A histidine in the middle of the His-x-His-x-His triad is the most distinctive residue of this site. It belongs to the HIT domain of Arabidopsis thaliana FHIT, a bifunctional bis(5'-adenosyl)-triphosphatase/adenylylsulfatase, and the binder is a 116-residue nanobody. Nothing here is measured: structures and binding effects alike are computational predictions.

Target: SYAFGPYKIDPREVFYATPLSYAMVNLRPLLPAHVLVCPRRLVPRFTDLTADETSDLWLTAQKVGSKLETFHNASSLTLAIQDGPQAGQTVPHVHIHILPRKGGDFEK

Starting nanobody: QLQLVESGGGLVQAGGSLRLSCTASGSTDVMGWFRQGPGKEREFVAYIYIIFGAIYYADSVKGRFTISRDNAKNTLYLQMNSLKSEDTAVYYCAAGHLDSGQPEVWGKGTRVTVSS

Here is the predicted structure of the unmutated complex.
């Protein structure tokens, strides 16, 4: 099973995993293309990851992002971490947001 | 705590236009519109990742619907053009924080009926 902060994740929302990381999407309601990549260990802050966890997390994000971009016929990616409550983090578990991006998708 | 109030629903003929509004009581990372047609599951229509300035549309509405915001009024809009009978649904405003990966707060909905 997979944890995301205090929440237990439905295994059906996890579509890729490594020994140290996992990637998930929400199924209800399905939001287009927004993926989270998380360490398996419940680690609240980015700076508390081990070197191996950090490397695995970003390599997982790289692989998942590439597939997400292709799947959605996109041409770019946004990858971001909100680290800490003042940056907008509301779940105390490190997670990388990945969004596929296309020309014309910017809010004016 | 965040509250969302939709308005602007109504009856409109096919080919017509309608503009929905949703006023939020506070700031959010994401806002958008979902809809639920008769006998169907609630489905994604459009939303804005405010923090990234990114807009996404469902394929079924792309080119016909436009999502936008008025920051000064904390108001989200959905301009619906070239309406089809298939667009008949209750439209829900939704909002939340980025890290939830899903909408956390929902409005009560506003009904849109598109007649032939």
């Amino acid at each position: 099973s997979y944890a995301f902060g205090p929440y237990k994740i439905d295994p059906r929302e996890v579509f890729y995993a490594t020994p140290l990381s996992y990637a998930m999407v929400n199924l209800r309601p399905l939001l287009p293309a927004h993926v989270l990549v998380c360490p398996r260990r419940l680690v609240p802050r980015f700076t508390d990851l081990t070197a191996d966890e950090t490397s695995d997390l970003w390599l997982t994000a790289q692989k998942v992002g590439s597939k997400l971009e292709t799947f959605h016929n996109a041409s770019s990616l946004t990858l971001a971490i909100q680290d800490g409550p003042q940056a907008g983090q509301t779940v105390p578990h490190v997670h990388i947001h990945i969004l596929p991006r296309k020309g014309g998708d910017f809010e004016k | 705590q965040l509250q969302l109030v939709e308005s602007g629903g109504g009856l409109v003929q096919a080919g017509g236009s309608l503009r929905l509004s949703c006023t939020a009581s506070g700031s959010t990372d994401v806002m958008g519109w979902f809809r639920q047609g008769p006998g169907k599951e609630r489905e994604f229509v459009a939303y804005i990742y405010i923090i990234f300035g990114a807009i996404y549309y469902a394929d079924s509405v792309k080119g016909r619907f436009t999502i936008s915001r008025d920051n000064a009024k904390n108001t989200l809009y959905l301009q619906m053009n070239s309406l089809k009978s298939e667009d008949t649904a209750v439209y829900y405003c939704a909002a939340g924080h980025l890290d939830s990966g899903q909408p956390e707060v929902w409005g009560k909905g506003t009904r849109v009926t598109v007649s032939s």

Numbering is sequential along each chain, with no antibody scheme. Each mutant is made from, and compared with, the best design so far, which I call the baseline.

Start with Asp99 to Gln in the binder's CDR3. The aspartate rests against that central histidine, target His95, and hydrogen bonds to target Thr90 and the backbone of Thr90 and Val91. Once Gln is introduced, the nanobody becomes a weaker binder in the prediction. Gln bonds to target Gln82, Gly88, Thr90 and His95 but loses the original backbone bonds, which probably suit a short carboxylate better.

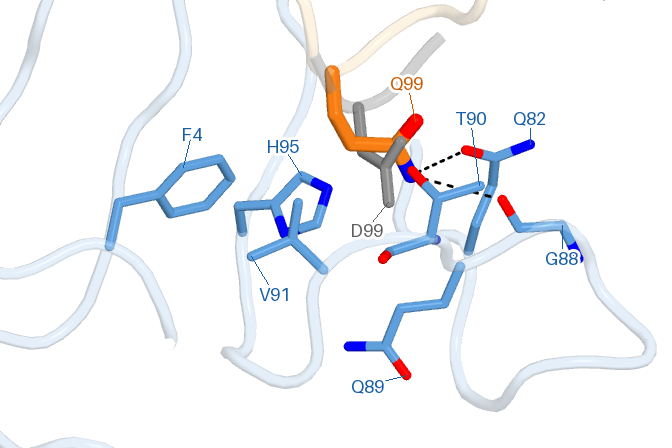
Asp99 to Gln, with the old side chain gray, the new one orange and target residues, including Gln82, Thr90 and His95, blue. In every panel, a dashed line is a polar contact in that particular model; some don't hold up in repeat predictions, and the text doesn't count them.

Asp99 to Thr puts a branched alcohol against the same target loop. Assuming the binder acquires it, the complex is expected to be far less stable. No reliable pose emerges, but I suspect Thr cannot stand in for the carboxylate.

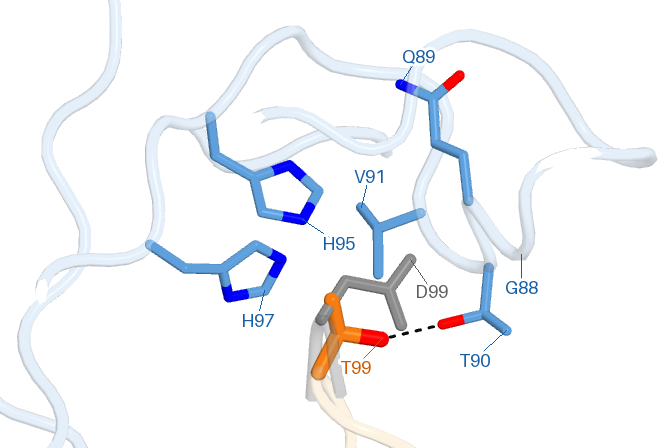
Asp99 to Thr, with target Thr90, Val91 and His95.

Ile55 to Lys alters a residue in the CDR2 region that pairs backbones with target Asp105 and leans on Glu107. I'd call it neutral for predicted binding. Lys gains a salt bridge to target Glu107 while binder Arg69 loses its own, so the two may cancel.

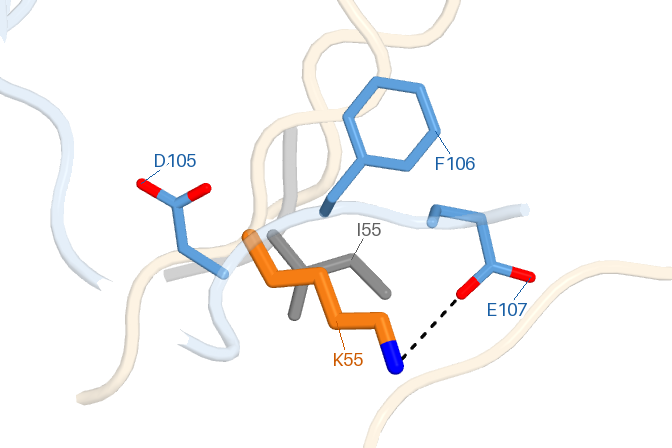
Ile55 to Lys, with target Asp105, Phe106 and Glu107.

Tyr56 to Ile plus Asp99 to Gln changes both a tyrosine bonded to the backbone of target Pro100 and the aspartate beside target Thr90. For this mutant, predicted association is strongly disfavored relative to the baseline. There is no dependable pose, though Gln99 alone costs less, suggesting that Ile56 adds damage.

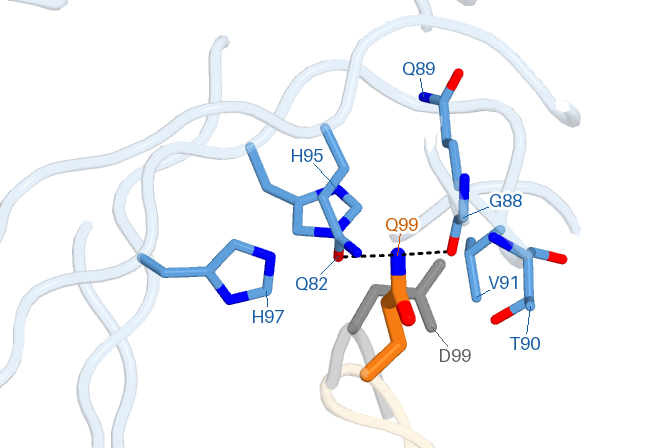
Asp99 to Gln in the double mutant, with target Gln82, Thr90 and His95.

His97 to Arg replaces a binder CDR3 residue lying against target Thr90. Versus the baseline, it is computed to be equivalent. Arg keeps that contact, and a new salt bridge between binder Glu41 and target Arg28 brings no evident benefit.

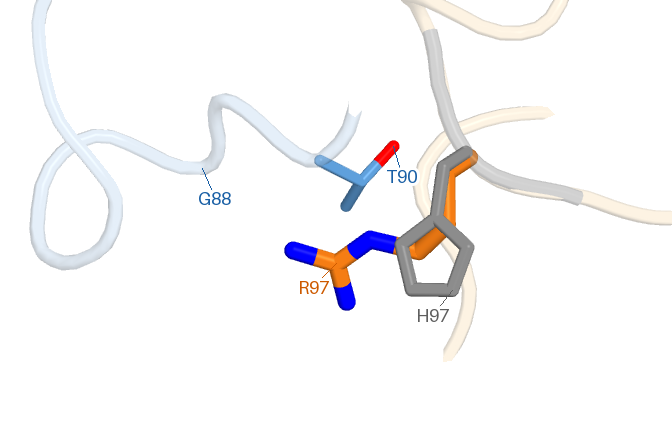
Binder His97 to Arg, with target Gly88 and Thr90.

Ile55 to Thr with Tyr56 to Phe changes neighbors that touch target Asp105, Glu107 and Pro100. If both are applied, modelled binding stays flat. Thr adds a bond to the target's Asp105 backbone, while Phe trades the Pro100 bond for contact with target Pro32 and Leu99, plausibly an even exchange overall.

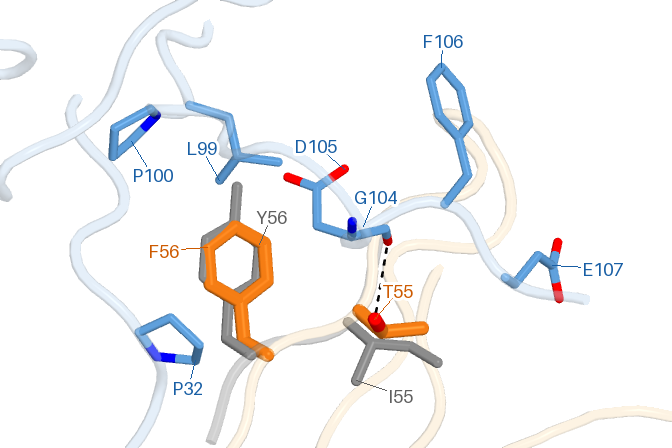
Ile55 to Thr and Tyr56 to Phe, with target Pro32, Leu99, Pro100 and Asp105.

Gly53 to Ser in CDR2 comes paired with Gln102 to Glu in CDR3. The glycine pairs backbones with target Glu107, and the glutamine only grazes target Arg28 and Pro29. Once both are introduced, the nanobody is predicted to bind slightly more tightly, and this mutant replaces the starting sequence as the baseline. Ser keeps the pairing, touches target Phe106 and adds a backbone bond to target Arg101. Glu settles against target Arg28, where its charge may help, but this comparison cannot divide the credit.

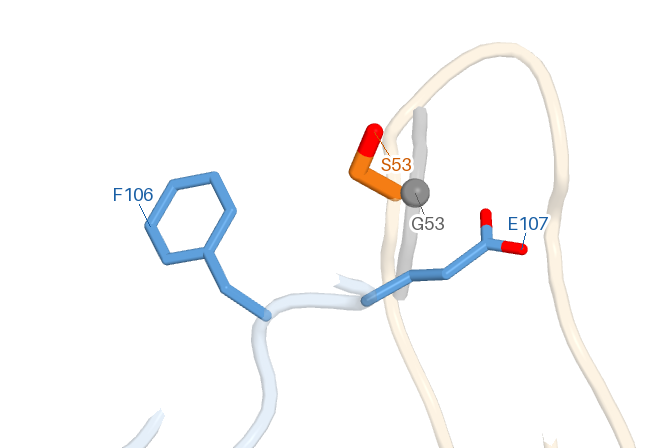
Gly53 to Ser, with target Phe106 and Glu107.

Asp29 to Glu lengthens a CDR1 residue that hardly reaches target Gln82 and Gly88. With this mutation, the modelled complex is about as stable as before. Glu gains a hydrogen bond to target Gln82, perhaps offset by contacts lost at binder Ser53 and Asp99.

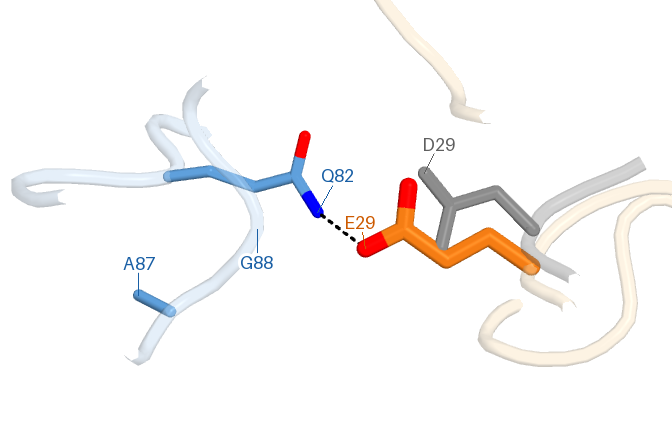
Asp29 to Glu, with target Gln82, Ala87 and Gly88.

Pro103 to Asp changes a CDR3 residue that brushes target Pro29. Going by the prediction, I'd call it neutral for binding. Asp finds no lasting partner, which suggests that the position contributes little in this background.

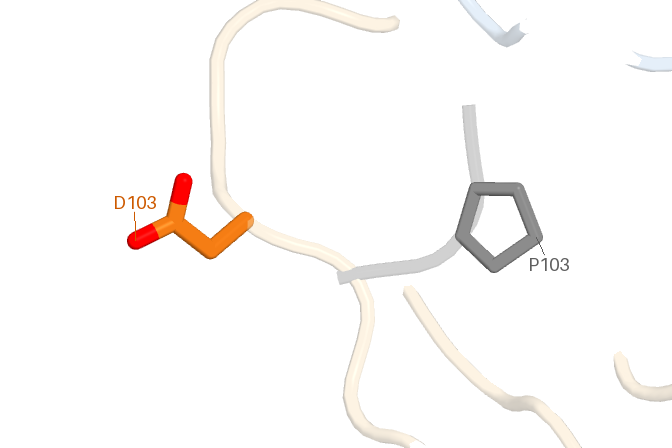
Pro103 to Asp, with the old binder laid onto the new pose and no target residue near enough to draw.

Gly101 to Arg adds a long, charged side chain where CDR3 only skims target Asn26, Arg28 and Pro29. For the binder carrying it, predicted association is favored over the baseline, so it is carried forward. The arginine lies against target Phe4, Met24 and Asn26, forms a salt bridge with Glu13, bonds to the Val25 backbone and pairs backbones with Arg28. A nonpolar stem with a positive tip seems to suit this pocket well enough to outweigh the like charge of target Arg28 nearby.

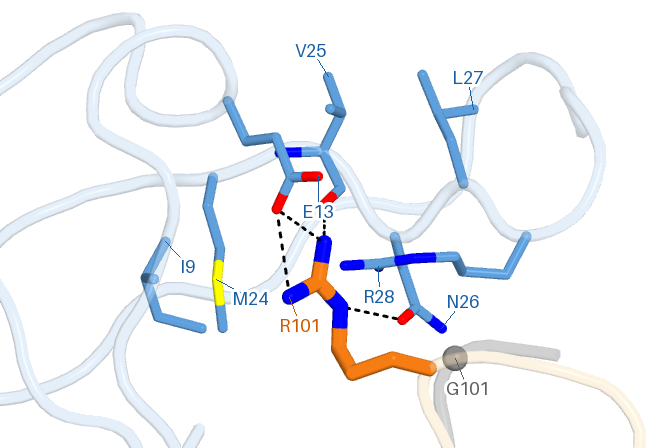
Binder Gly101 to Arg, with target Glu13, Met24, Val25 and Arg28.

Ser53 to Gly removes the side chain touching target Phe106, at a position whose backbone bonds to target Arg101 and Glu107. Versus the baseline, computed binding is stronger, and the mutation is kept. Both backbone bonds survive, and binder Arg101 now also reaches target Ile9. Glycine may let the loop sit more comfortably, although the contacts do not settle the cause.

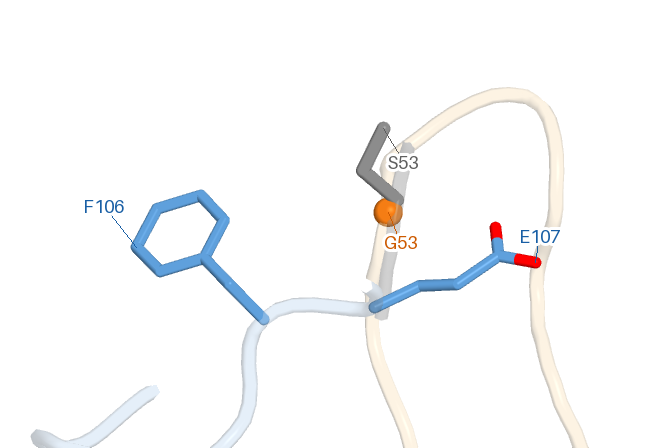
Ser53 to Gly, with target Phe106 and Glu107.

Binder Arg101 to Met puts an uncharged chain where arginine touches target Phe4, Ile9 and Met24 and pairs with Glu13. If it is applied, predicted binding goes down sharply. Met contacts target Phe4, Tyr7, Arg28 and Val91, but the salt bridge and backbone bonds vanish. Nonpolar contact alone is apparently not enough.

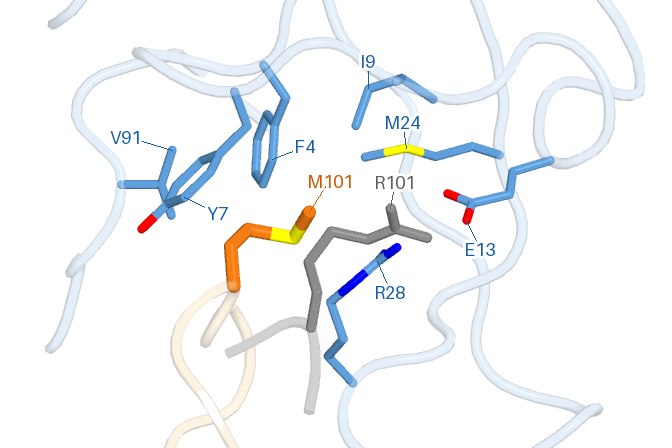
Binder Arg101 to Met, with target Phe4, Tyr7, Glu13 and Arg28.

Binder Arg101 to Tyr offers the same pocket a ring and a hydroxyl. Once it is introduced, the nanobody becomes a much weaker binder in the model. Tyr packs widely, including against target Phe4, Tyr7, Ile9 and Met24, and even hydrogen bonds to Glu13. Like Met, it lacks the positive charge and the bonds to the backbone of target Val25 and Asn26, so those are probably what matter.

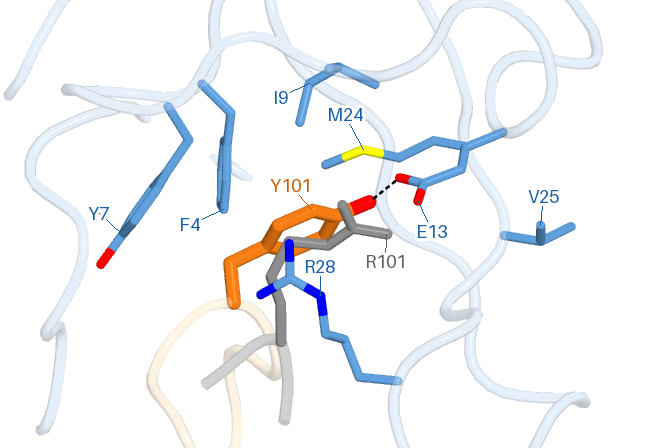
Binder Arg101 to Tyr, with target Phe4, Ile9, Glu13 and Met24.

Phe52 to Asn with Gly53 to Val alters the CDR2 tip, where the ring covers target Thr78, Ala80 and Leu99 and the glycine bonds to target Arg101 and Glu107. Assuming the binder acquires both, the complex is predicted to be far less stable. Asn bonds to target Thr78 and the Leu99 backbone but leaves Ala80, and Val loses both of glycine's bonds. Reduced nonpolar cover, a displaced backbone or both could be responsible.

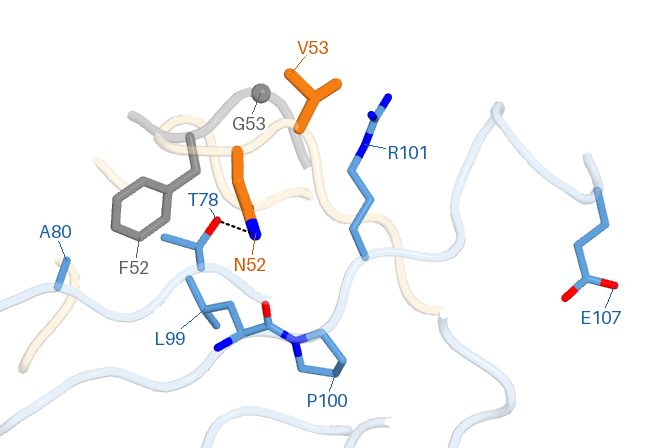
Phe52 to Asn and Gly53 to Val, with target Thr78, Ala80, Leu99 and Arg101.

Ile50 to Arg with Gly53 to His changes one residue that scarcely meets target Glu107 and another that pairs backbones with it. I'd call the combination neutral for modelled binding. Arg50 finds no stable contact, while His keeps the pairing and touches target Phe106. Position 53 can evidently accommodate some bulk, at least in this combination.

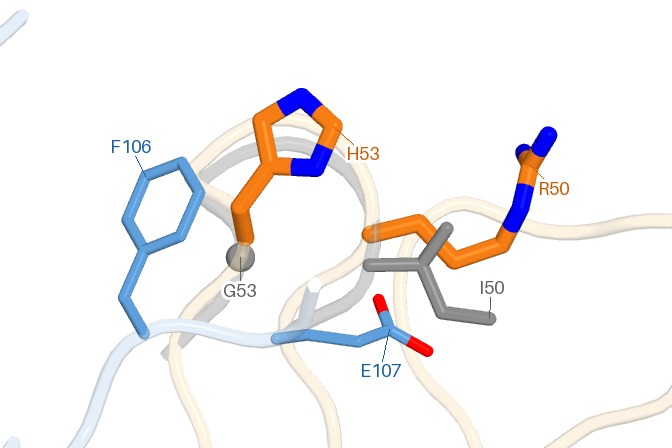
Gly53 to His and Ile50 to Arg, with target Phe106 and Glu107.

Ile55 to Thr, now alone, revisits the contact with target Asp105 and Glu107. If it is applied, binding is expected to go down. Thr again adds a bond to the target's Asp105 backbone, but binder Tyr47 and Tyr49 lose contact with target Leu31. That shift may be the cost; the earlier neutral result came with Phe56 and a different baseline.

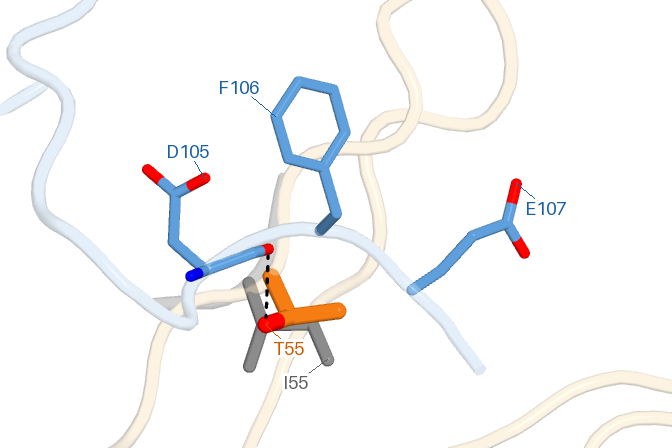
Ile55 to Thr, with target Asp105, Phe106 and Glu107.

Ala54 to Tyr with Asp99 to Leu enlarges a residue resting on target Arg101 and replaces the carboxylate bonded to target Thr90, Val91 and His95. For this mutant, computed association is heavily disfavored relative to the baseline. No trustworthy pose results. Leu's side chain cannot hydrogen bond, which fits the other losses at binder position 99, but Tyr54 may contribute too.

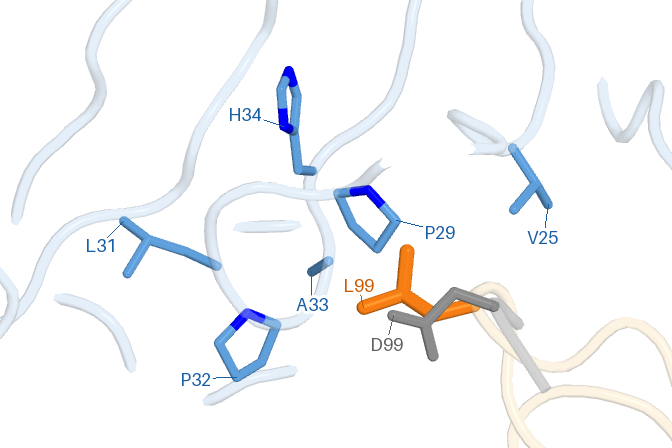
Asp99 to Leu, with the old binder laid onto the new pose and target Val25, Pro29, Leu31 and His34.

Gly53 to Trp puts the largest side chain on the backbone that bonds to target Arg101 and Glu107. Versus the baseline, predicted binding is weaker. Both bonds persist, but Trp adds no packing, binder Ala54 leaves target Arg101, and binder Tyr47 leaves target Leu27 and Leu31. The ring may nudge the whole binder out of position.

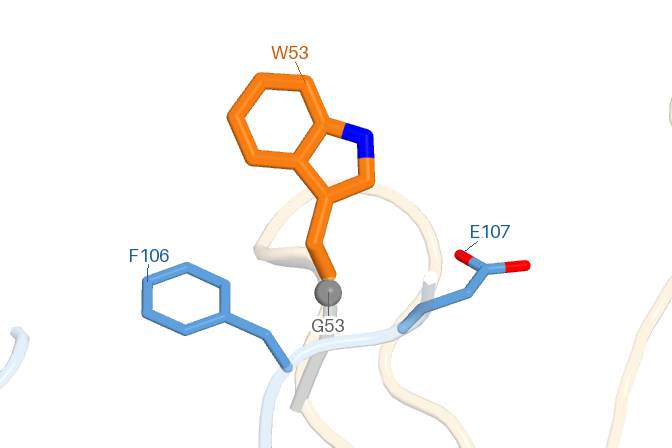
Gly53 to Trp, with target Phe106 and Glu107.

The best design overall is the starting nanobody with Gly101 to Arg and Gln102 to Glu, and it is predicted to bind far better than the start, in a confidently modelled pose.

Its sequence: QLQLVESGGGLVQAGGSLRLSCTASGSTDVMGWFRQGPGKEREFVAYIYIIFGAIYYADSVKGRFTISRDNAKNTLYLQMNSLKSEDTAVYYCAAGHLDSREPEVWGKGTRVTVSS

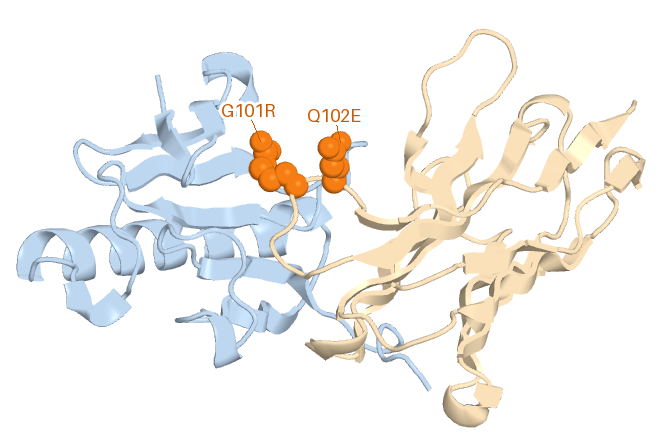
The whole final complex, with the target pale blue, the binder pale orange and the changed side chains, binder Arg101 and Glu102, as orange spheres.

The predictions favor two charged anchors in CDR3. Binder position 99 wants Asp, bonded to target Thr90, Val91 and His95, and position 101 wants Arg, reaching past target Phe4, Ile9 and Met24 to Glu13. Binder Glu102 is compatible, though its own effect is never isolated. Around these, the favored design keeps nonpolar cover: binder Phe52 on target Thr78, Ala80 and Leu99, binder Tyr47 and Tyr49 on target Leu31, and binder Leu98 on target His34. In the CDR2 region it uses Gly53 and Ile55 to pair backbones with target Glu107 and Asp105.

The predictions argue against uncharged replacements for either anchor, against Ser or Trp at binder position 53 or Thr alone at 55, and against combining Asn52 with Val53. Extra hydrogen bonds or salt bridges at the rim bring little predicted benefit, and even rich packing does not appear to make up for losing an anchor's charge and backbone bonds.